# Side-chain chemistry at a nanobody interface with a GNAT family acetyltransferase

A binder to an exposed stretch of β-strands and adjoining loops has to cover nonpolar side chains while accommodating the charged and polar groups among them. The site studied here, on a GNAT family acetyltransferase from Enterococcus cecorum, posed this problem by mixing isoleucine, leucine and proline with several carboxylates and exposed backbone. All structures and outcomes below came from computational prediction, and none was measured experimentally.

Target sequence: MTVTEEELLAQGYRKYTGEKVDIYYNRNICEHVSNCVRGNPQVFEVGRKPWILSDNGEAQEVMRVVNTCTTGALKYVYKGENEMEFRLEENRFALLDGDKEIGEMTWSLGDSQIMIIDHTFVDPGYRGQGLAEQLVAHGVAFAREHHYQVIPLCPFAKKEFSQKSEYQDVLRK

Starting nanobody (VHH) sequence: QVQLVESGGGLVQAGGSLRLSCAASGFTDGIRSTYWYRQAPGKEREWVAAIRYEDGRKEYADSVKGRFTISRDNAKNTVYLQMNSLKPEDTAVYYCYVFDGTEYWGQGTQVTVSA

Predicted structure:
């Protein structure tokens, strides 16, 4: 269970925003922050304004250093899963969480300008986040760019095309 | 080694029928879909039919809908295209196609429909 931003702000923590990790600092609790400065002086630098720059360190290392704070004056919220990559490959979009492939959408093309979406998959542990919808959205954008007409053979893609009027410009009748 | 082999092409009069086969071998992971394409002389290759293995969903090009039927024999790893009510405009080389991270095309089988 992660502590919410709202709870931390209510307790007097100040937020230092990062791309993957937000760091929260409470001056009223902290007597000494030497563990974090020693742990990563590029992220935690006394005298710099702001003195905490989360993006100066790797997300996992930043979190490890914050966890060495025994007083609880430093907390973090990890948000790296918001940085999914949709990588275009030959006849495929791969969905990546960092270096881990967690999903894909595949299609077939012919000389008839038809794009047949035949498979959409997202790892069950990542479902409920709209990622499969985003895979289809990337497929639609690809079809628009290349002037393909789409046949959604995959049931998920068929459902998306049935529900979204904005996809009708590329739907093969 | 991976192979797709079409068979069943030939010469037939208009209104007749043919059944094409696509036999797949050498694939280590499951094929998810098989497609039929055709190419007439001087024309671009065009999609004809598709079958999705997981749920048996089938789709057809408008020009063949109602006349052609795609089906699969899971035990033989073979996909069929039953072509009925053939017309001269169906004359083409017919190819089966599979994608599993790499594109695989068969060698093609000639279908000729005479008036």
């Amino acid at each position: 269970m992660t502590v919410t931003e709202e709870e931390l702000l209510a307790q007097g923590y100040r937020k230092y925003t990062g791309e993957k990790v937000d760091i929260y600092y409470n001056r009223n609790i902290c007597e000494h922050v030497s563990n974090c400065v020693r742990g990563n002086p590029q992220v935690f630098e006394v005298g710099r304004k702001p003195w905490i720059l989360s993006d100066n360190g790797e997300a996992q290392e930043v979190m490890r250093v914050v966890n060495t704070c025994t007083t609880g004056a430093l907390k973090y919220v990890y948000k790296g899963e918001n940085e999914m990559e949709f990588r275009l490959e030959e006849n495929r979009f791969a969905l990546l969480d960092g270096d881990k492939e967690i999903g894909e959408m595949t299609w077939s093309l012919g000389d008839s300008q038809i794009m047949i979406i035949d498979h959409t998959f997202v790892d069950p542990g990542y479902r409920g986040q709209g990622l499969a919808e985003q895979l289809v959205a990337h497929g639609v954008a690809f079809a628009r760019e290349h002037h393909y007409q789409v046949i959604p053979l995959c049931p998920f893609a068929k459902k998306e095309f049935s529900q979204k009027s904005e996809y009708q410009d590329v739907l093969r009748k | 080694q991976v192979q797709l082999v079409e068979s069943g092409g030939g010469l037939v009069q208009a209104g007749g029928s043919l059944r094409l086969s696509c036999a797949a071998s050498g694939f280590t992971d499951g094929i998810r879909s098989t497609y039929w394409y055709r190419q007439a002389p001087g024309k671009e290759r065009e999609w004809v039919a598709a079958i999705r293995y997981e749920d048996g969903r089938k789709e057809y090009a408008d020009s063949v809908k109602g006349r052609f039927t795609i089906s699969r024999d899971n035990a033989k790893n073979t996909v069929y295209l039953q072509m009925n009510s053939l017309k001269p405009e169906d004359t083409a080389v017919y190819y089966c196609y599979v994608f599993d991270g790499t594109e695989y095309w068969g060698q093609g089988t000639q279908v000729t429909v005479s008036a």

Residues are numbered sequentially along each chain, without an antibody numbering scheme. In the starting model, the binder's CDR1 lay against target E104, D118 and H119, CDR2 reached target L153 and P155, and CDR3 met target N91. Binder framework residues Y37 and W47 contacted target S108, L109, G110, I116 and I151. A script chose the substitutions, and each trial was built on and compared with the incumbent, the best design up to that point.

## CDR1 and CDR2 around target D118 and P155

Trial 1 made Y35→I in CDR1, which was predicted to be tolerated. The tyrosine had packed against target S108, I116 and D118 and hydrogen-bonded to D118, whereas isoleucine touched only I116. The pose shifted, letting binder S33 hydrogen-bond to D118 and bringing binder A50 and W105 against target L153 and G110, respectively. These gains may have offset the losses. The starting design remained the incumbent.

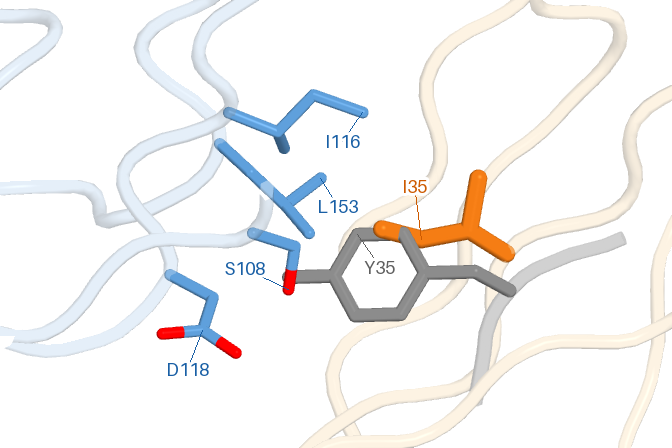
Y35→I near target S108, I116, D118 and L153, with the old side chain in gray, the new one in orange and target residues in blue. Here and below, any dashes link polar atoms that lie close in one sampled model; the discussion ignores those that don't recur across predictions.

In trial 2, S33→N was disfavored by the calculation. Serine had rested against target D118, and the asparagine variant could not be placed with confidence. Although an amide can hydrogen-bond to a carboxylate, its extra bulk may have fitted poorly here. Serine was retained.

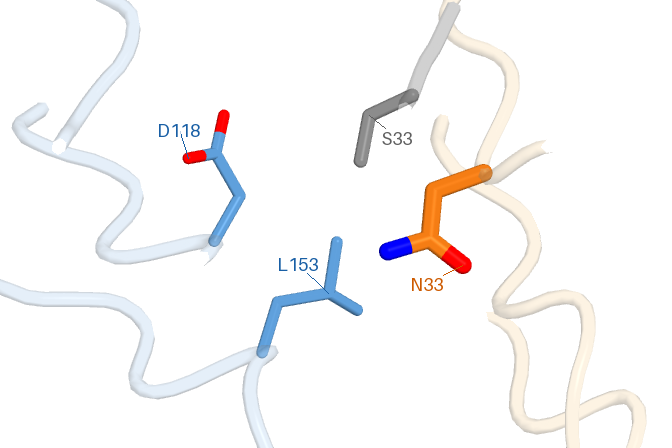
S33→N with target D118 and L153.

Trial 3 introduced D55→G in CDR2, and computed binding went down. The aspartate had only grazed target P155, yet the variant had no reliable pose. So marginal a contact hardly explained the result; glycine may instead have made the loop too flexible. The substitution was dropped.

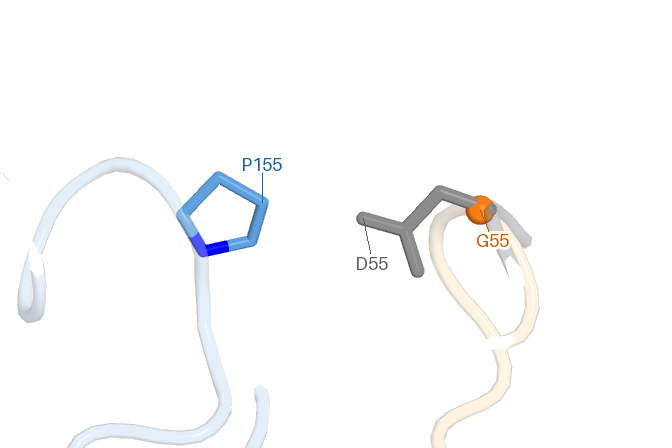
D55→G near target P155, with the variant overlaid on the incumbent's pose.

S33→R, in trial 4, was inferior by the score and was not kept. Arginine could in principle have paired with target D118, which serine had simply packed against, but no dependable binding geometry emerged. As with asparagine, limited room was a plausible cause.

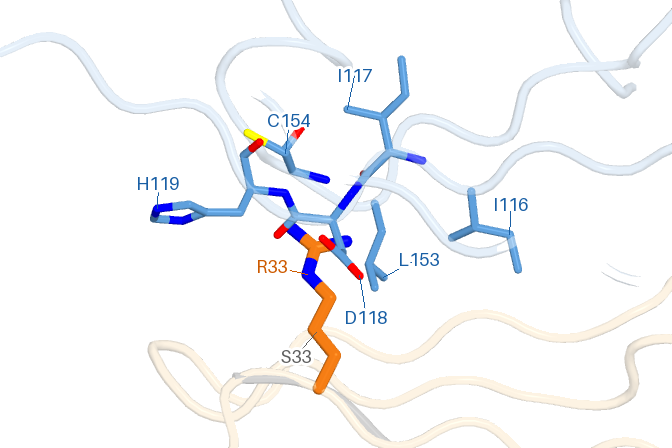
S33→R overlaid on the incumbent's pose, among target I116, I117, D118, H119, L153 and C154.

Trial 5 combined S33→V, R52→K and F99→Y, which together were expected to enhance affinity. Valine kept the contact with target D118 and extended its nonpolar surface to L153. Lysine reproduced the arginine's hydrogen bond to the backbone of target D118 and its packing on L153 and P155. In CDR3, tyrosine preserved the phenylalanine's contact with target N91, reached T106 and hydrogen-bonded to the backbone of E90.

The pose also moved. Binder R57 gained packing on target L153 and a hydrogen bond to the P152 backbone, while binder K65 came near the like-charged target R172. The benefit could not be assigned to any single substitution, and all three entered the new incumbent.

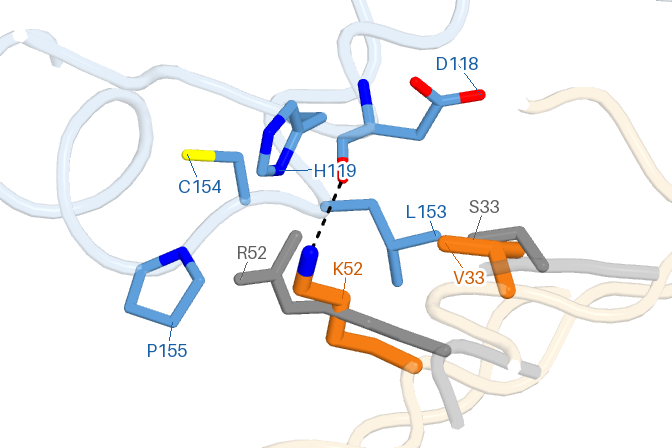
R52→K and S33→V beside target D118, H119, L153, C154 and P155.

Trial 6 tested R57→V in CDR2, which was predicted to be severely damaging. Arginine had hydrogen-bonded to the backbone of target P152 and L153 and packed against L153 and K158, despite sharing the lysine's positive charge. With valine, the pose became uncertain. A short hydrocarbon side chain cannot donate hydrogen bonds, which probably contributed to the loss. Arginine stayed.

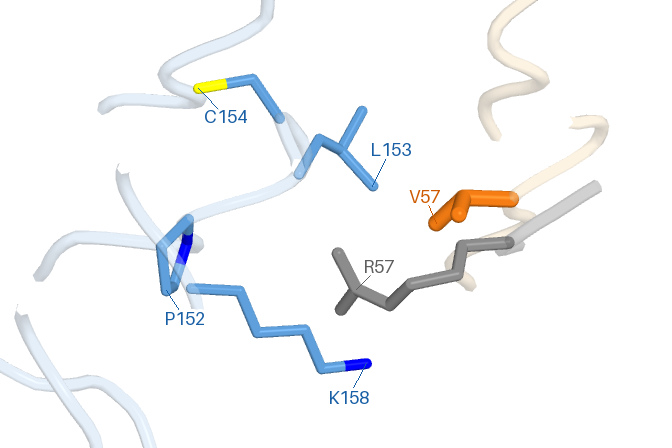
R57→V with target P152, L153, C154 and K158.

## CDR3, the E90 loop and the central contacts

The charge reversal E103→K in trial 7 was favored by the calculation. The binder's glutamate had made no persistent contact in the incumbent, and in the starting model it had lain close to the similarly negative target E90. Lysine formed a salt bridge with E90 and a hydrogen bond to target N91. This charge complementarity apparently outweighed the loss of a hydrogen bond between binder Y35 and target S108, and the variant became the incumbent.

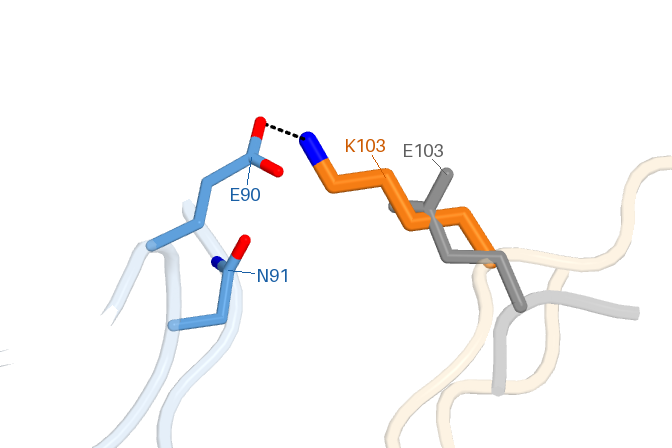
E103→K facing target E90 and N91.

In trial 8, V33→I, R57→K and Y99→F were made together, and computed binding fell sharply. Valine had packed on target D118 and L153, arginine had bound the backbone of P152 and L153, and tyrosine had covered N91 and T106. The variant gave no trustworthy pose for comparison. Each exchange was conservative, but isoleucine added bulk, lysine offered fewer hydrogen-bond donors, and phenylalanine lacked the hydroxyl. Their effects could not be separated, and none was adopted.

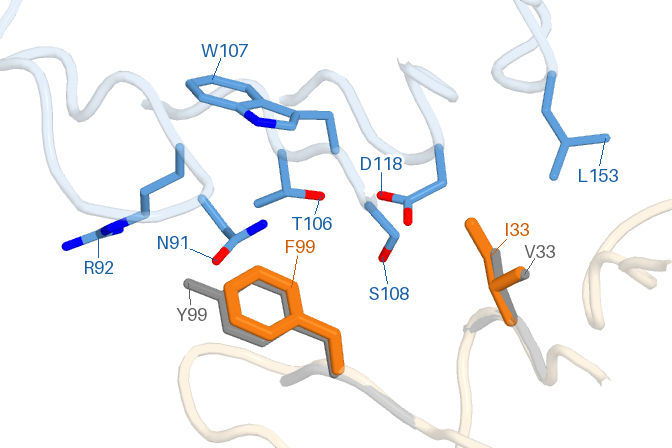
Y99→F and V33→I overlaid on the incumbent's pose, with target N91, R92, T106, W107, S108, D118 and L153.

Trial 9 made D100→Q in CDR3, and this was predicted to be advantageous. Neither residue touched the target consistently, so direct contacts did not explain the gain. Removing a negative charge near an acidic surface may have helped, as may a change in loop conformation. Glutamine was carried forward in the new incumbent.

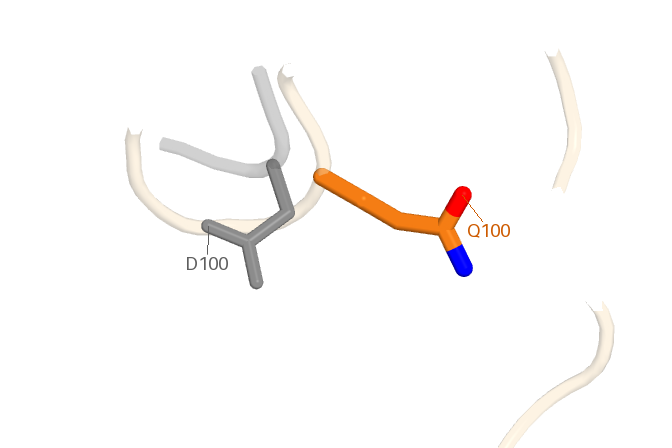
D100→Q, with no target residue close enough to be drawn.

## CDR2 along target P152 to K158

The reversion K52→R in trial 10 left computed binding essentially unchanged. Both residues hydrogen-bonded to the backbone of target D118 and packed on L153 and C154, and arginine also reached P155. Binder R57 and E59 gained contacts with target P155 and L153, respectively, while binder V33 lost L153. Either long, basic side chain appeared to serve, suggesting that R52→K had not driven the gain in trial 5. The incumbent kept lysine.

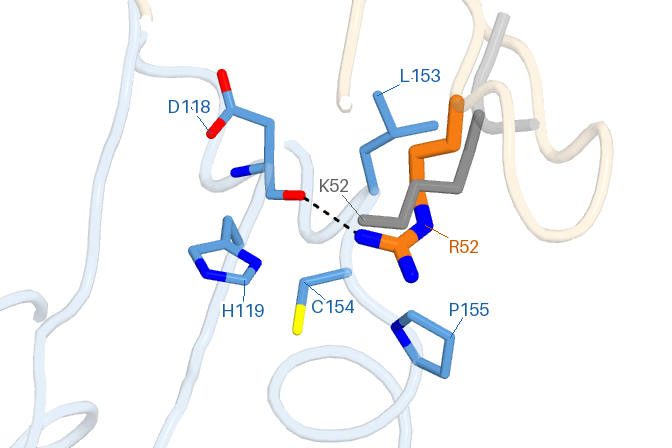
K52→R with target D118, H119, L153, C154 and P155.

Trial 11 applied R57→V to the updated incumbent, where it was expected to reduce affinity greatly. This time a pose was obtained: valine still packed on target L153, but the hydrogen bonds to the P152 and L153 backbone and the contact with K158 were gone. Neither relief from the positive charge of K158 nor new packing of binder K52 on target P155 compensated. This supported a role for the arginine's reach and hydrogen bonding, and it was retained.

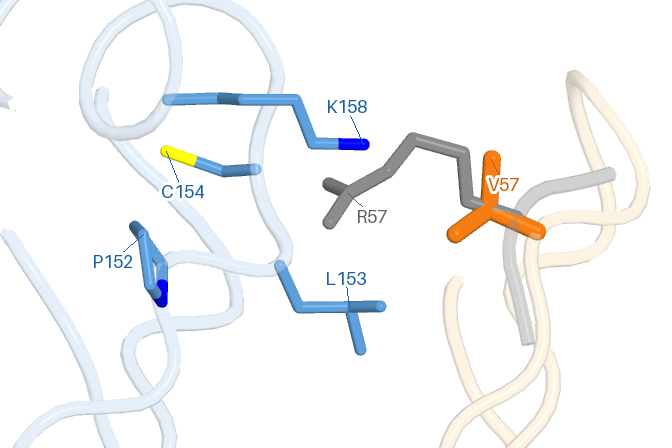
R57→V in the updated design, beside target P152, L153, C154 and K158.

In trial 12, D55→L was neither favored nor disfavored by the calculation. Leucine packed against target P155, which aspartate had only brushed. Binder K52 gained packing on P155 and a hydrogen bond to target H119, and binder E59 reached target L153 as V33 lost it. The added packing brought no net benefit, so aspartate stayed. Because leucine also removed the charge, the penalty for glycine more likely arose from loop conformation.

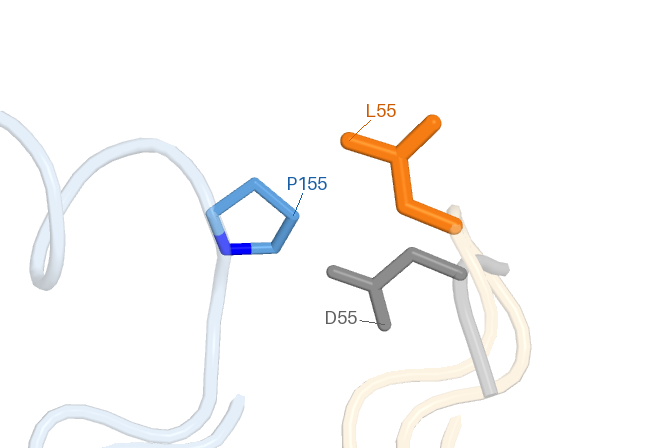
D55→L next to target P155.

## CDR3 and CDR1 near target S108 and E104

Y97→F, in trial 13, was predicted to be damaging and was discarded. Both rings made only glancing contact with target S108. Elsewhere, binder Y99 regained a hydrogen bond to the backbone of target E90, while binder R32 lost its salt bridge with target E104. These changes did not clearly account for the outcome, and the hydroxyl may have had an indirect structural role.

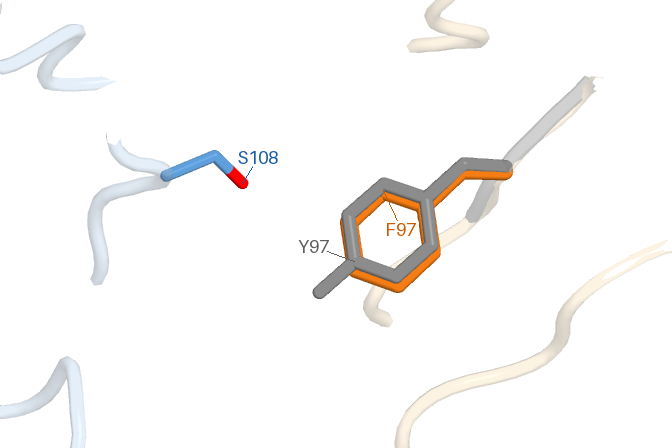
Y97→F near target S108.

Trial 14 introduced T102→G in CDR3, which was about level with the incumbent by the score. Neither residue engaged the target steadily. The salt bridge from binder R32 to target E104 disappeared, but so did a close approach between the negatively charged binder E46 and target D111. The two effects may have cancelled, and threonine was kept.

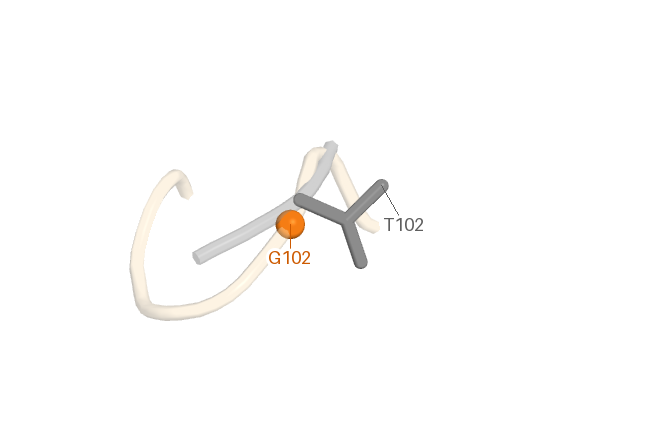
T102→G, with no target residue within drawing distance.

In trial 15, D29→E in CDR1 was predicted to be tolerated, without displacing the incumbent. The longer side chain kept the charge and, like aspartate, formed no lasting contact with the target. Binder R32 again lost its salt bridge with target E104, suggesting that this pairing could lapse at little computed cost.

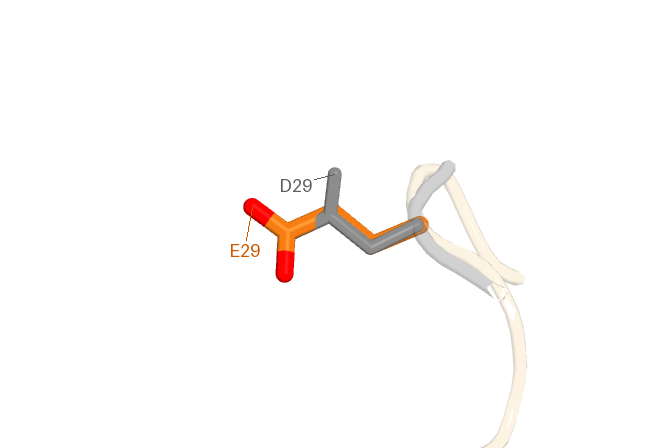
D29→E, with no target residue near enough to be shown.

Trial 16 made R32→K in CDR1, which was strongly disfavored by the calculation. Arginine had packed on target H119 and formed the salt bridge with E104; lysine kept only the packing. Binder Y99 also lost contact with target N91, although binder E46 no longer approached target D111. Since the salt bridge had vanished harmlessly in other variants, its loss alone was an insufficient explanation. The broad, flat guanidinium group may also have helped to seat the binder. Arginine was retained.

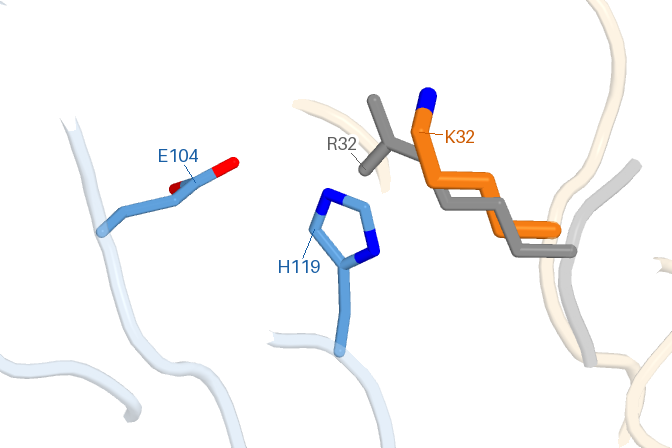
R32→K with target E104 and H119.

## The resulting interface

The best design was the incumbent from trial 9, carrying S33→V, R52→K, F99→Y, D100→Q and E103→K. It was far superior to the starting design by the score, and its interface was predicted with confidence.

Final nanobody sequence: QVQLVESGGGLVQAGGSLRLSCAASGFTDGIRVTYWYRQAPGKEREWVAAIKYEDGRKEYADSVKGRFTISRDNAKNTVYLQMNSLKPEDTAVYYCYVYQGTKYWGQGTQVTVSA

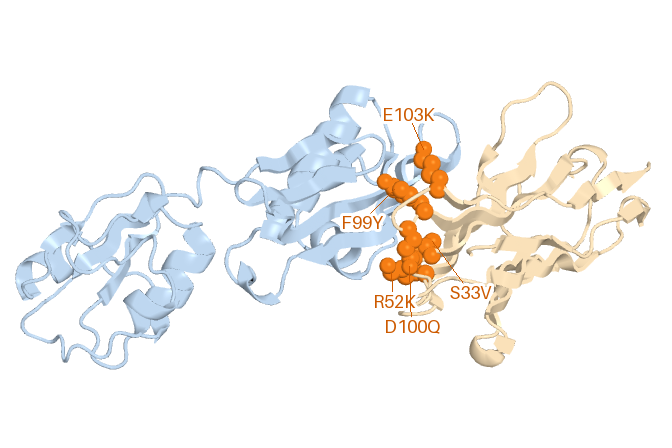
The final complex, with the target in pale blue, the binder in pale orange and side chains that differ from the start as orange spheres.

The predictions favored arginine at binder position 32, against target E104 and H119, and at position 57, along the backbone of target P152 and L153. Either lysine or arginine suited position 52, which bonded to the backbone of target D118. Position 33 appeared to need a compact side chain, with valine covering target D118 and L153. In CDR3, the calculation preferred lysine at 103 opposite target E90, neutral glutamine at 100 and tyrosine at 97. Tyrosine at 99 covered target N91 and T106, although it was never tested alone.

Binder Y35 and W47 supplied aromatic packing around target I116, with isoleucine tolerated at 35. Binder Y37 bonded to the backbone of target L109, E59 packed on target I151, and D62 paired with target R172, but these three positions and W47 were not varied.

The predictions argued against asparagine or arginine at binder position 33, glycine at 55, valine at 57, phenylalanine at 97 and lysine at 32. Overall, they favored compact packing at the center of the site, with long, basic side chains reaching the target's carboxylates and exposed backbone.